The target is a bacterial protein of the RidA family. The site is a largely helical patch bordered by loops, where arginines and glutamates sit among small and hydrophobic side chains.

Target sequence: MAPAHIVSHNPATVHPPAGGYCMGLELKQHRRLLFISGQVPERPDGTVPEGFEAQCEQAWRNVKEVLASAGLGVEHLVKVNTFLTDRAQLVTNRTIRRAALGDHQPALTVIVAETVNGKWLLEIEAIAAE

The binder is a 116-residue nanobody, starting from this sequence: QLQLVESGGGLVQAGGSLRLSCTASGSADDMGWFRQGPGKEREFVAVIDGSSGNPYYVDSVKGRFTISRDNAKNTLYLQMNSLKSEDTAVYYCAAEDYSNTWGLYWGKGTRVTVSS

The predicted pose of the binder on its target:
């Protein structure tokens, strides 16, 4: 089956993106959309890794598992929303996200907010398309 | 495209030290280290933010590992002290090049084995 037609938009009239995302990502056609619920940094048994970096990697692993259940990969992500709990997490969040996405550059939002459980140092929700 | 070559891996006893190096073929913005232990997925170890120069570490290595870079030599370092068996892994250098193509680049890795 043909993949979604995805076109990145980074107009010169908008400040250029800094690191691993695009300002707009257009789907010209697609067969399906997958909406990925916010992934908290829980392992399958419900335990949570210690520290932000390990939690960030676990949350990305969970996103990848949901993608895989639909036969999709990170290259199908079109939008990623990351909710951090502390500004101090920005650099390692960017680094770990880039490693998870490789060369793929989805549309992206990162904000600082409280999660509903104090153990969760972040949450990641996403949309994929094929 | 940016090429990264790691060196300094080897066999070391627990409690010992190693210094890893990664030489980049040109300047890079963020540079960091990831590692992949036996039967595990690759995980973050440390990064130096290209803008601020500040280092960041995964909790399990804080106080034992020190990341640094020499921009004149395009070389990234990881000083690993008080090594533990769980530090056994292939260590990969990673770098971001923001200039022309927002690329993420990886080295081939250098193996570190920590024996009991």
């Amino acid at each position: 089956m043909a993949p979604a037609h995805i076109v990145s938009h980074n107009p010169a009239t908008v400040h250029p993106p800094a690191g691993g995302y695009c300002m707009g990502l257009e789907l010209k056609q697609h067969r399906r959309l997958l909406f990925i619920s916010g992934q908290v940094p829980e392992r399958p048994d419900g335990t949570v890794p210690e520290g932000f970096e390990a939690q960030c990697e676990q949350a990305w692993r969970n996103v990848k598992e949901v993608l895989a259940s639909a036969g999709l990969g990170v290259e199908h992500l079109v939008k990623v929303n990351t909710f951090l709990t502390d500004r101090a997490q920005l650099v390692t969040n960017r680094t770990i996200r880039r490693a998870a996405l490789g060369d793929h550059q989805p549309a992206l939002t990162v904000i600082v907010a409280e999660t509903v459980n104090g153990k969760w140092l972040l949450e990641i929700e996403a949309i994929a398309a094929e | 495209q940016l090429q990264l070559v790691e060196s300094g891996g080897g066999l070391v006893q627990a409690g010992g030290s190693l210094r890893l190096s990664c030489t980049a073929s040109g300047s890079a913005d963020d540079m960091g280290w990831f590692r992949q232990g036996p039967g595990k997925e690759r995980e973050f170890v440390a990064v130096i933010d290209g803008s601020s120069g500040n280092p960041y570490y995964v909790d399990s290595v804080k106080g034992r590992f020190t990341i640094s870079r020499d921009n004149a030599k395009n070389t990234l370092y990881l000083q690993m002290n008080s090594l533990k068996s769980e530090d056994t892994a292939v260590y990969y250098c990673a770098a971001e090049d923001y200039s022309n193509t927002w690329g993420l680049y990886w080295g081939k890795g250098t193996r570190v084995t920590v024996s009991s």

Every structure and every change in binding here is computed, and none is measured. Residues are numbered sequentially along each chain, without an antibody numbering scheme.

At the start, the binder's Phe34, Phe44 and Tyr56 lie against the target helix spanning Val91 to Ala99, while its Asp30, Asp49 and Glu96 pair with arginines on that helix. Each candidate is compared with the working design, the best one so far.

What does p.Asn100Ser do? Asn100 sits in CDR3, the binder's third antigen-binding loop, and has no lasting contact with the target.

Result: The predicted effect is negative, and the starting design stays. The model cannot place the variant reliably, and the contacts do not explain why.

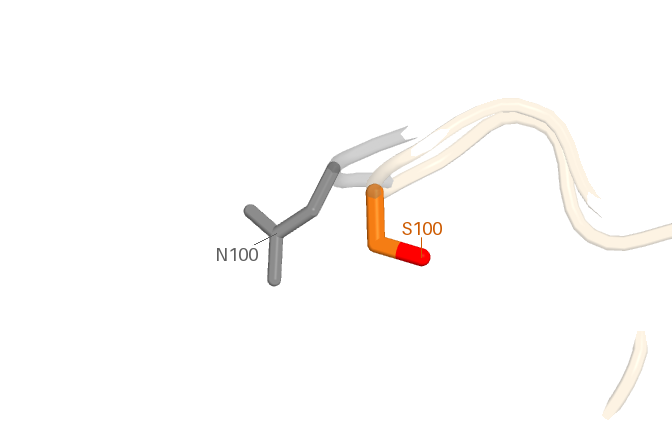
The p.Asn100Ser edit, with the old side chain gray and the new one orange; target residues, blue in these close-ups, are too distant to appear here. In every panel, a dashed line is a polar contact in that particular model; a bond that most other predictions lack is treated as absent in the text.

How does p.Trp102Leu fare? This CDR3 tryptophan rests on the target's Pro17, Ala18 and Gly19 and makes a backbone hydrogen bond to target Arg98.

Result: The predicted effect is positive, making this the working design. Leu102 keeps the backbone bond but lies against target Asp103 instead. Binder Glu96 gains a salt bridge to target Arg94, and binder Asn100 and Thr101 gain backbone bonds to target Arg98 and Gln105, respectively. A few contacts elsewhere go, but the smaller side chain may let the loop settle better.

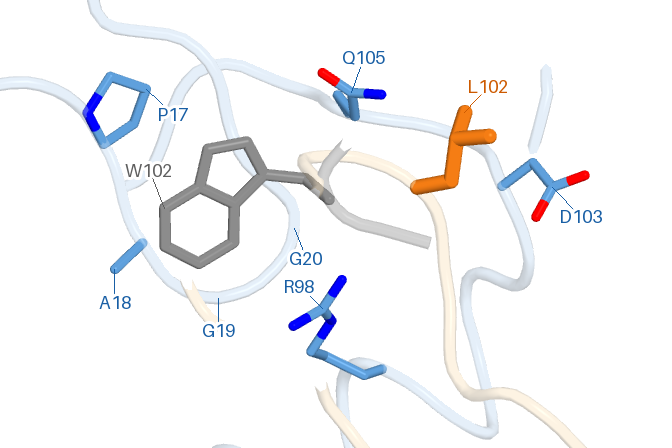
The p.Trp102Leu edit among target Pro17 to Gly20, Arg98, Asp103 and Gln105.

What follows from p.Glu96Asp? At the base of CDR3, Glu96 lies against target Arg94 and Arg98 and forms salt bridges with both.

Result: The predicted effect is strongly negative, with no dependable bound arrangement. Aspartate keeps the charge but is one carbon shorter, so reach probably matters.

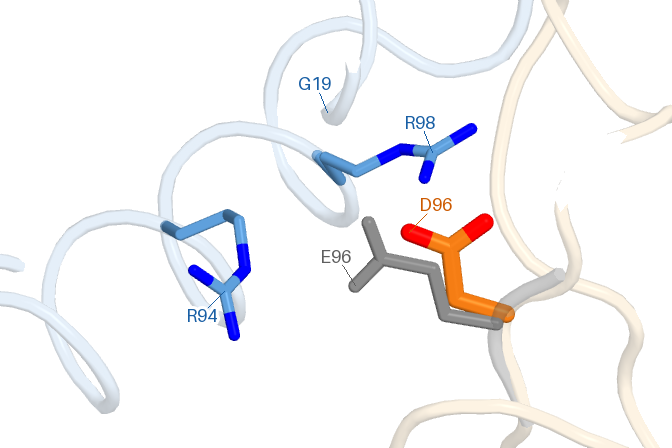
The p.Glu96Asp edit laid onto the earlier pose, with target Gly19, Arg94 and Arg98.

What about p.Gly103Asn? This CDR3 glycine hydrogen-bonds through its backbone to target Gly102 and Asp103.

Result: This edit has a negative predicted effect. Asn103 only grazes target Asp103, binder Glu96 loses its bridge to target Arg94, and the loop's backbone bonds to target Arg98 disappear. A side chain here may disturb the loop's close fit.

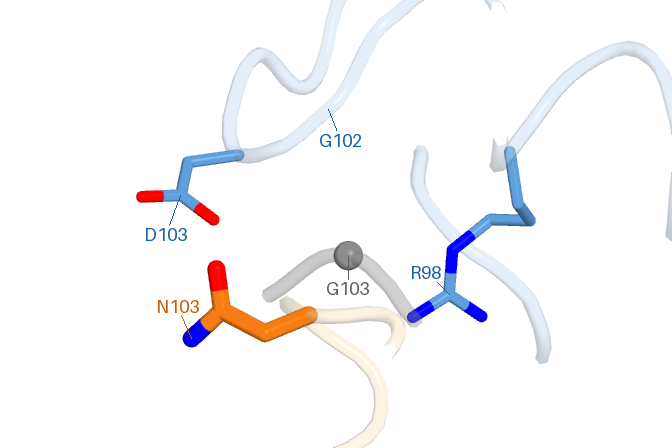
The p.Gly103Asn edit beside target Arg98, Gly102 and Asp103.

How does the interface respond to p.Tyr56Ile? Tyr56, at the edge of the binder's CDR2, rests against target Val91 and Thr92.

Result: A large negative effect is predicted, and the binder's placement becomes uncertain. Isoleucine is hydrophobic, but probably cannot cover the helix as the longer, flat tyrosine does.

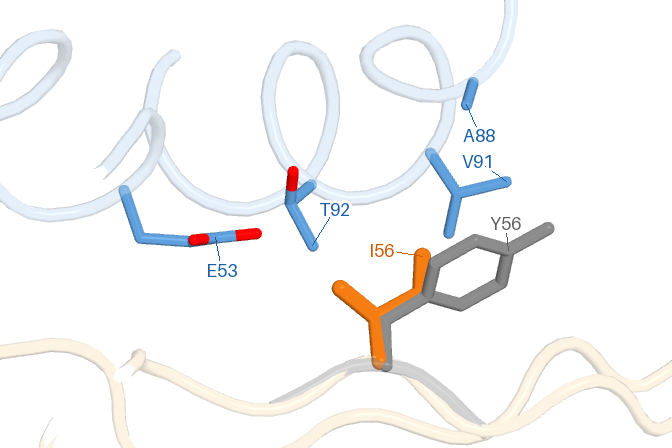
The p.Tyr56Ile edit laid onto the earlier pose, with target Glu53, Ala88, Val91 and Thr92.

What happens with p.Glu96Val? It puts a small, branched hydrocarbon in place of the binder glutamate that pairs with target Arg94 and Arg98.

Result: The predicted effect is strongly negative, and no convincing complex emerges. Valine offers the arginines neither charge nor reach, which is the likely cause.

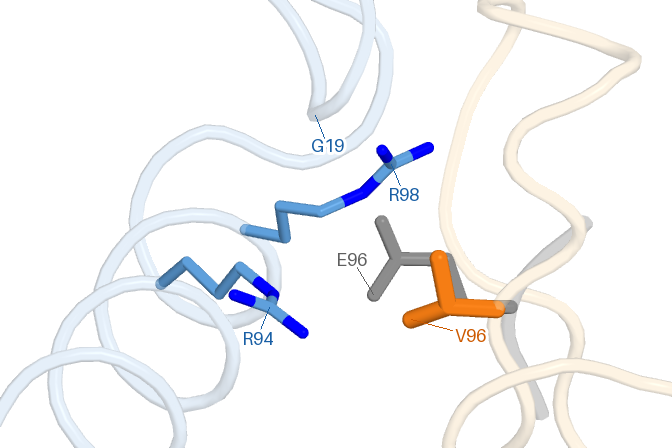
The p.Glu96Val edit near target Gly19, Arg94 and Arg98.

And p.Glu96Trp? Here the same glutamate, with its bridges to target Arg94 and Arg98, gives way to a broad aromatic ring.

Result: Again the predicted effect is strongly negative, with the binder's position unresolved. Tryptophan can stack against arginine, but that seems a poor substitute for charge pairing.

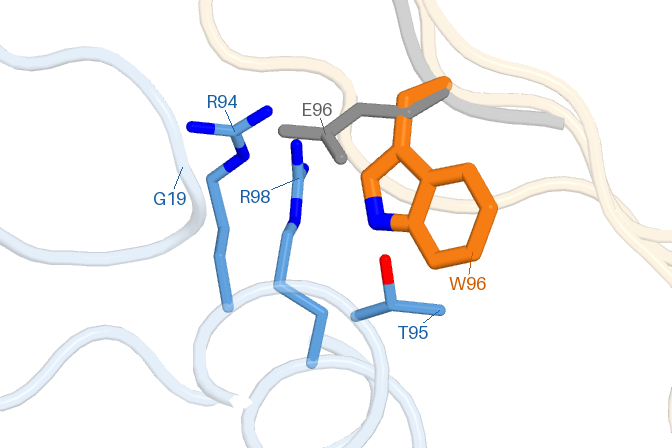
The p.Glu96Trp edit laid onto the earlier pose, with target Gly19, Arg94, Thr95 and Arg98.

What does p.Leu102Lys change? Binder Leu102 touches target Asp103 and makes a backbone hydrogen bond to target Arg98.

Result: The predicted effect is positive, and Lys102 enters the working design. It makes the same contacts as leucine. Its positive charge may suit the nearby target Asp103, although no salt bridge appears.

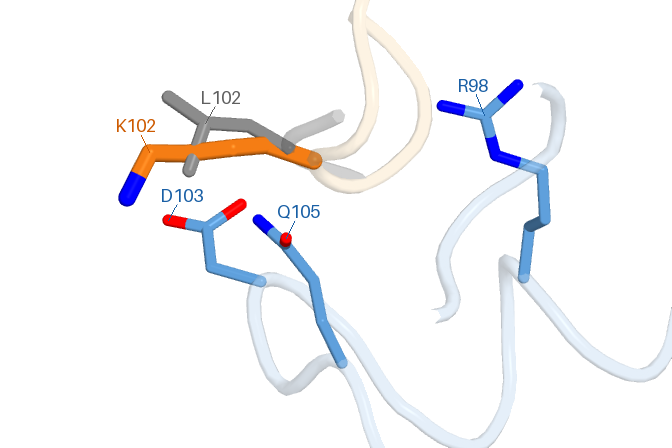
The p.Leu102Lys edit beside target Arg98, Asp103 and Gln105.

Where does p.Leu104Glu lead? Late in CDR3, Leu104 nestles against target Arg98 and Ala99.

Result: The effect is predicted to be strongly negative, and the model finds no trustworthy fit. Despite the neighbouring arginine, this spot probably needs nonpolar contact, and burying a charge is costly.

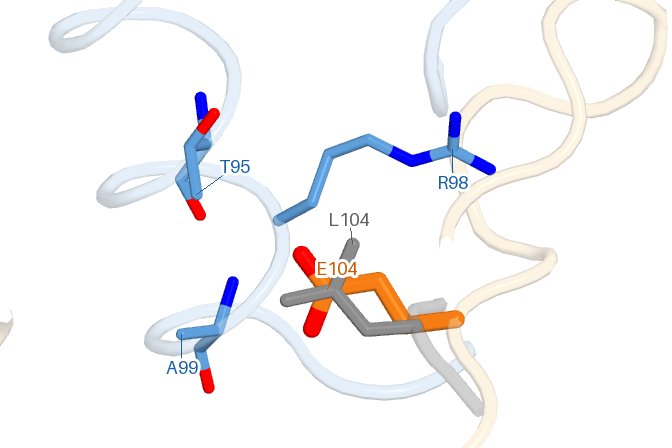
The p.Leu104Glu edit laid onto the earlier pose, with target Thr95, Arg98 and Ala99.

How does p.Asp49Met turn out? Asp49, in the binder's CDR2, touches target Val91 and forms a salt bridge with target Arg94.

Result: A strongly negative effect is predicted, without a reliable binding geometry. Methionine could in principle lie against the valine, but it cannot replace the salt bridge, which is probably the greater need.

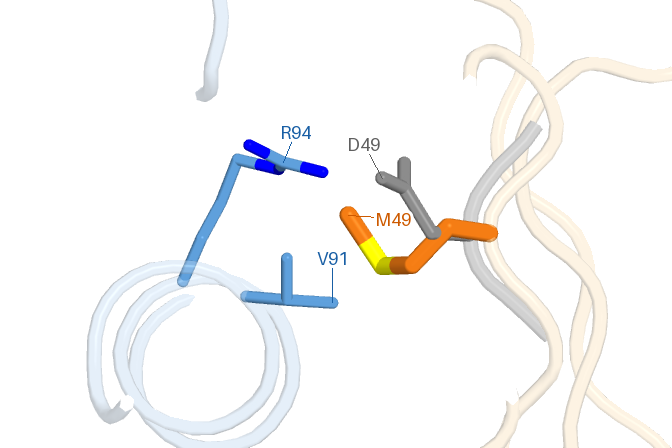
The p.Asp49Met edit laid onto the earlier pose, with target Val91 and Arg94.

What comes of p.Thr101Tyr? This CDR3 threonine bonds backbone to backbone with target Gly20, and holds target Gln105 through both backbone and side-chain hydrogen bonds.

Result: The predicted effect is strongly negative. Tyr101 leans on Gln105 and keeps the backbone bond to it, but the side-chain bond and the link to Gly20 are gone. The ring may be too bulky for the space between these target loops.

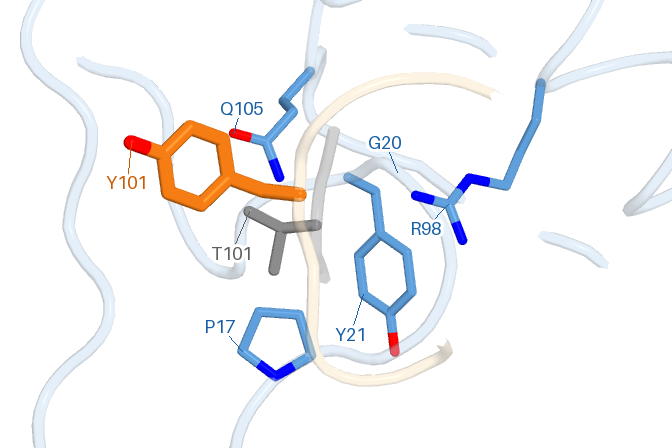
The p.Thr101Tyr edit among target Pro17, Gly20, Tyr21, Arg98 and Gln105.

What does p.Glu96Trp do now that the binder carries Lys102? The glutamate still bridges target Arg94 and Arg98.

Result: The predicted effect is negative. This time the tryptophan finds a place against target Thr95 and Arg98, but the salt bridges vanish, along with CDR3 hydrogen bonds to target Arg98 and Gln105. The added packing apparently does not repay those losses.

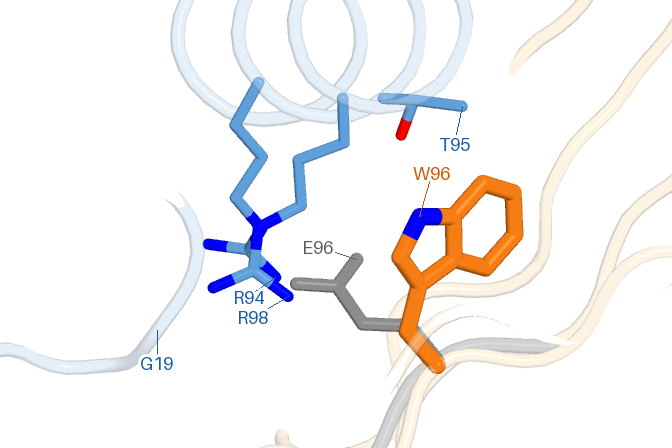
The p.Glu96Trp edit near target Gly19, Arg94, Thr95 and Arg98.

How about p.Leu104Arg? A long, positively charged side chain replaces the binder leucine that lies on target Arg98 and Ala99.

Result: This candidate has a strongly negative predicted effect and cannot be placed with confidence. Repulsion from Arg98 may contribute, but since glutamate also fares badly, losing leucine's nonpolar fit is the simpler explanation.

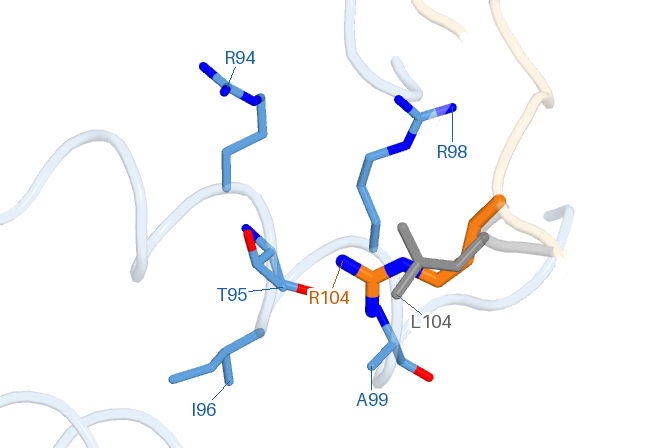
The p.Leu104Arg edit laid onto the earlier pose, with target Arg94, Thr95, Ile96, Arg98 and Ala99.

What is the effect of p.Gly103Leu? It adds a hydrophobic side chain where the binder's backbone bonds to target Gly102 and Asp103.

Result: The predicted effect is strongly negative. Leu103 merely brushes target Arg98 and Asp103, and glycine's bonds are lost. Binder Glu96, Asn100 and Thr101 each lose a polar contact too, suggesting that the disturbance spreads along the loop.

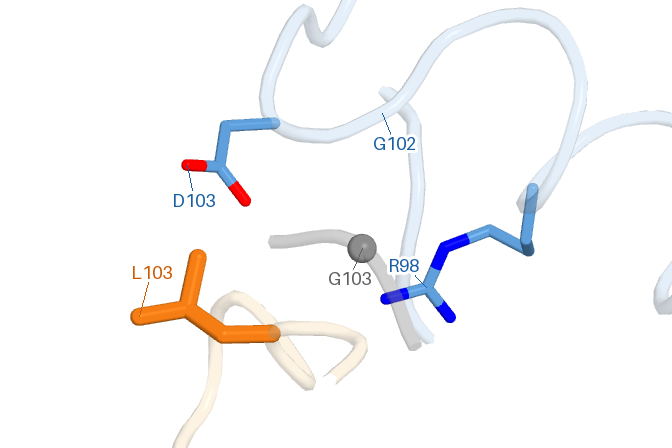
The p.Gly103Leu edit beside target Arg98, Gly102 and Asp103.

And what of p.Gly103Tyr? The same glycine, bonded to target Gly102 and Asp103, becomes an aromatic residue.

Result: A negative effect is predicted. Tyr103 makes only glancing contact with target Arg98 and Asp103, and the same neighbouring bonds go as with leucine. Polar, aliphatic and aromatic replacements all trail glycine, so the loop probably depends on its small size or backbone freedom.

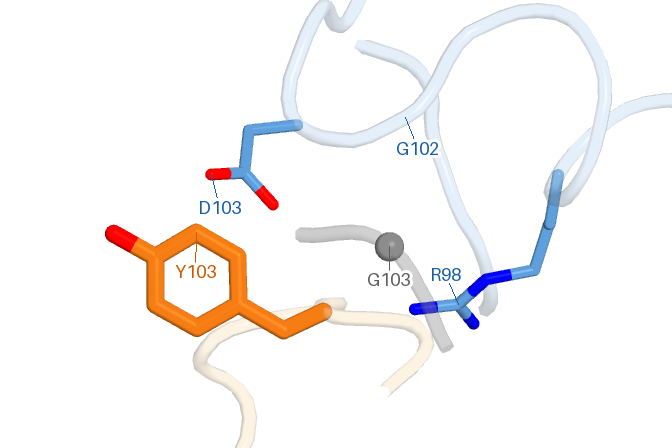
The p.Gly103Tyr edit beside target Arg98, Gly102 and Asp103.

How does p.Asn100Ser fare in the present loop? With Lys102 in place, binder Asn100 makes a backbone hydrogen bond to target Arg98.

Result: The predicted effect is positive, and Ser100 joins the working design. The contacts do not explain the gain: serine only skims target Arg98 and Gln105, binder Thr101 loses its side-chain bond to Gln105, and binder Gly103 loses its bond to target Gly102. The same edit is unfavorable in the starting design, so its value seems to depend on binder position 102.

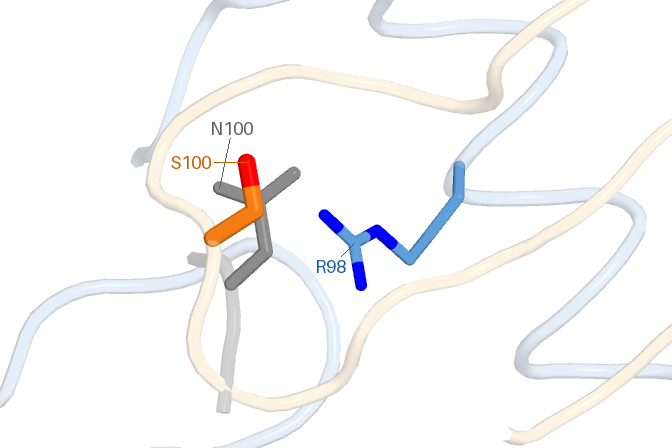
The p.Asn100Ser edit next to target Arg98.

What happens with p.Tyr56Val? A short, branched side chain replaces the binder ring that covers target Val91 and Thr92.

Result: The predicted effect is strongly negative. Val56 scarcely reaches target Glu53 and Thr92, and binder Asp49 loses its salt bridge to target Arg94. The ring may both cover the helix and support that neighbouring pair.

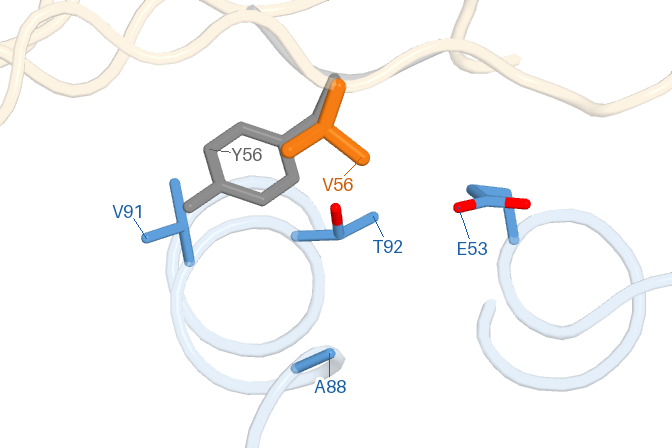
The p.Tyr56Val edit near target Glu53, Ala88, Val91 and Thr92.

What does p.Leu104Tyr bring? The binder leucine against target Arg98 and Ala99 becomes a larger, uncharged aromatic residue.

Result: A large negative effect is predicted, and the bound arrangement is uncertain. Since a neutral replacement also falls short, leucine's size and shape probably matter along with its nonpolar character.

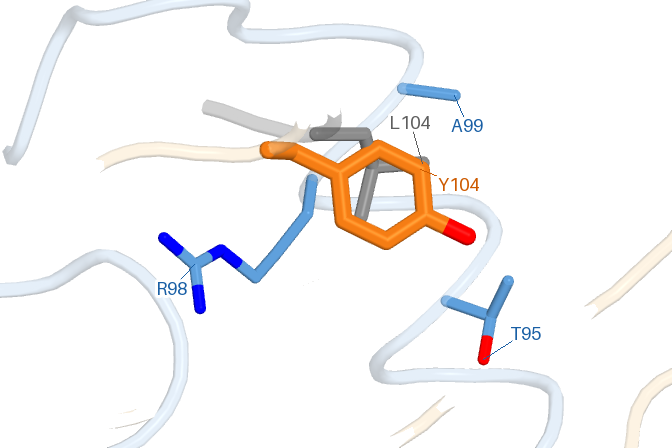
The p.Leu104Tyr edit laid onto the earlier pose, with target Thr95, Arg98 and Ala99.

The best design of the series carries p.Asn100Ser + p.Trp102Lys, and its predicted effect relative to the start is strongly positive. Its sequence is: QLQLVESGGGLVQAGGSLRLSCTASGSADDMGWFRQGPGKEREFVAVIDGSSGNPYYVDSVKGRFTISRDNAKNTLYLQMNSLKSEDTAVYYCAAEDYSSTKGLYWGKGTRVTVSS

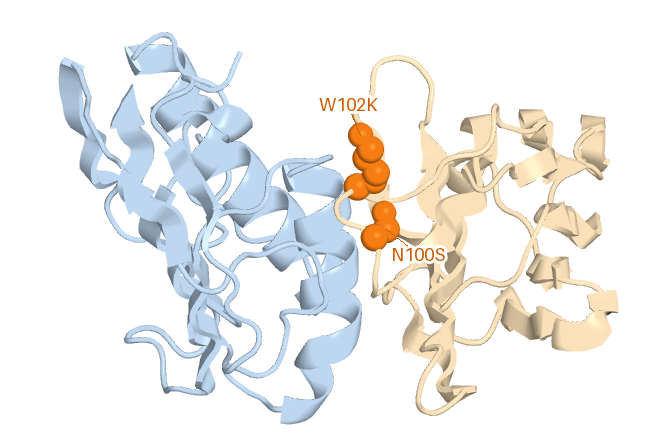
The whole final complex, with the target pale blue, the binder pale orange and the side chains that differ from the start as orange spheres.

In this confidently modelled interface, the target's Arg94 and Arg98 are central. The predictions favor meeting them with acidic binder residues: aspartate at 49 for Arg94, and glutamate at 96, long enough to reach both. Binder Asp30 and Tyr98 also engage Arg94, while binder Phe34, Phe44 and Trp106 cover the same helix, though no candidate tests these positions.

Around those charges, the predictions favor tyrosine at binder position 56, over target Val91 and Thr92, and leucine at 104, against target Arg98 and Ala99. Within CDR3, they prefer threonine to tyrosine at 101, glycine at 103, and lysine over leucine over tryptophan at 102, with serine at 100 once that lysine is present. They argue against removing either tested acid, shortening Glu96, trading the ring at 56 for a branched side chain, putting a charge or a ring at 104, and adding bulk at 101 or 103.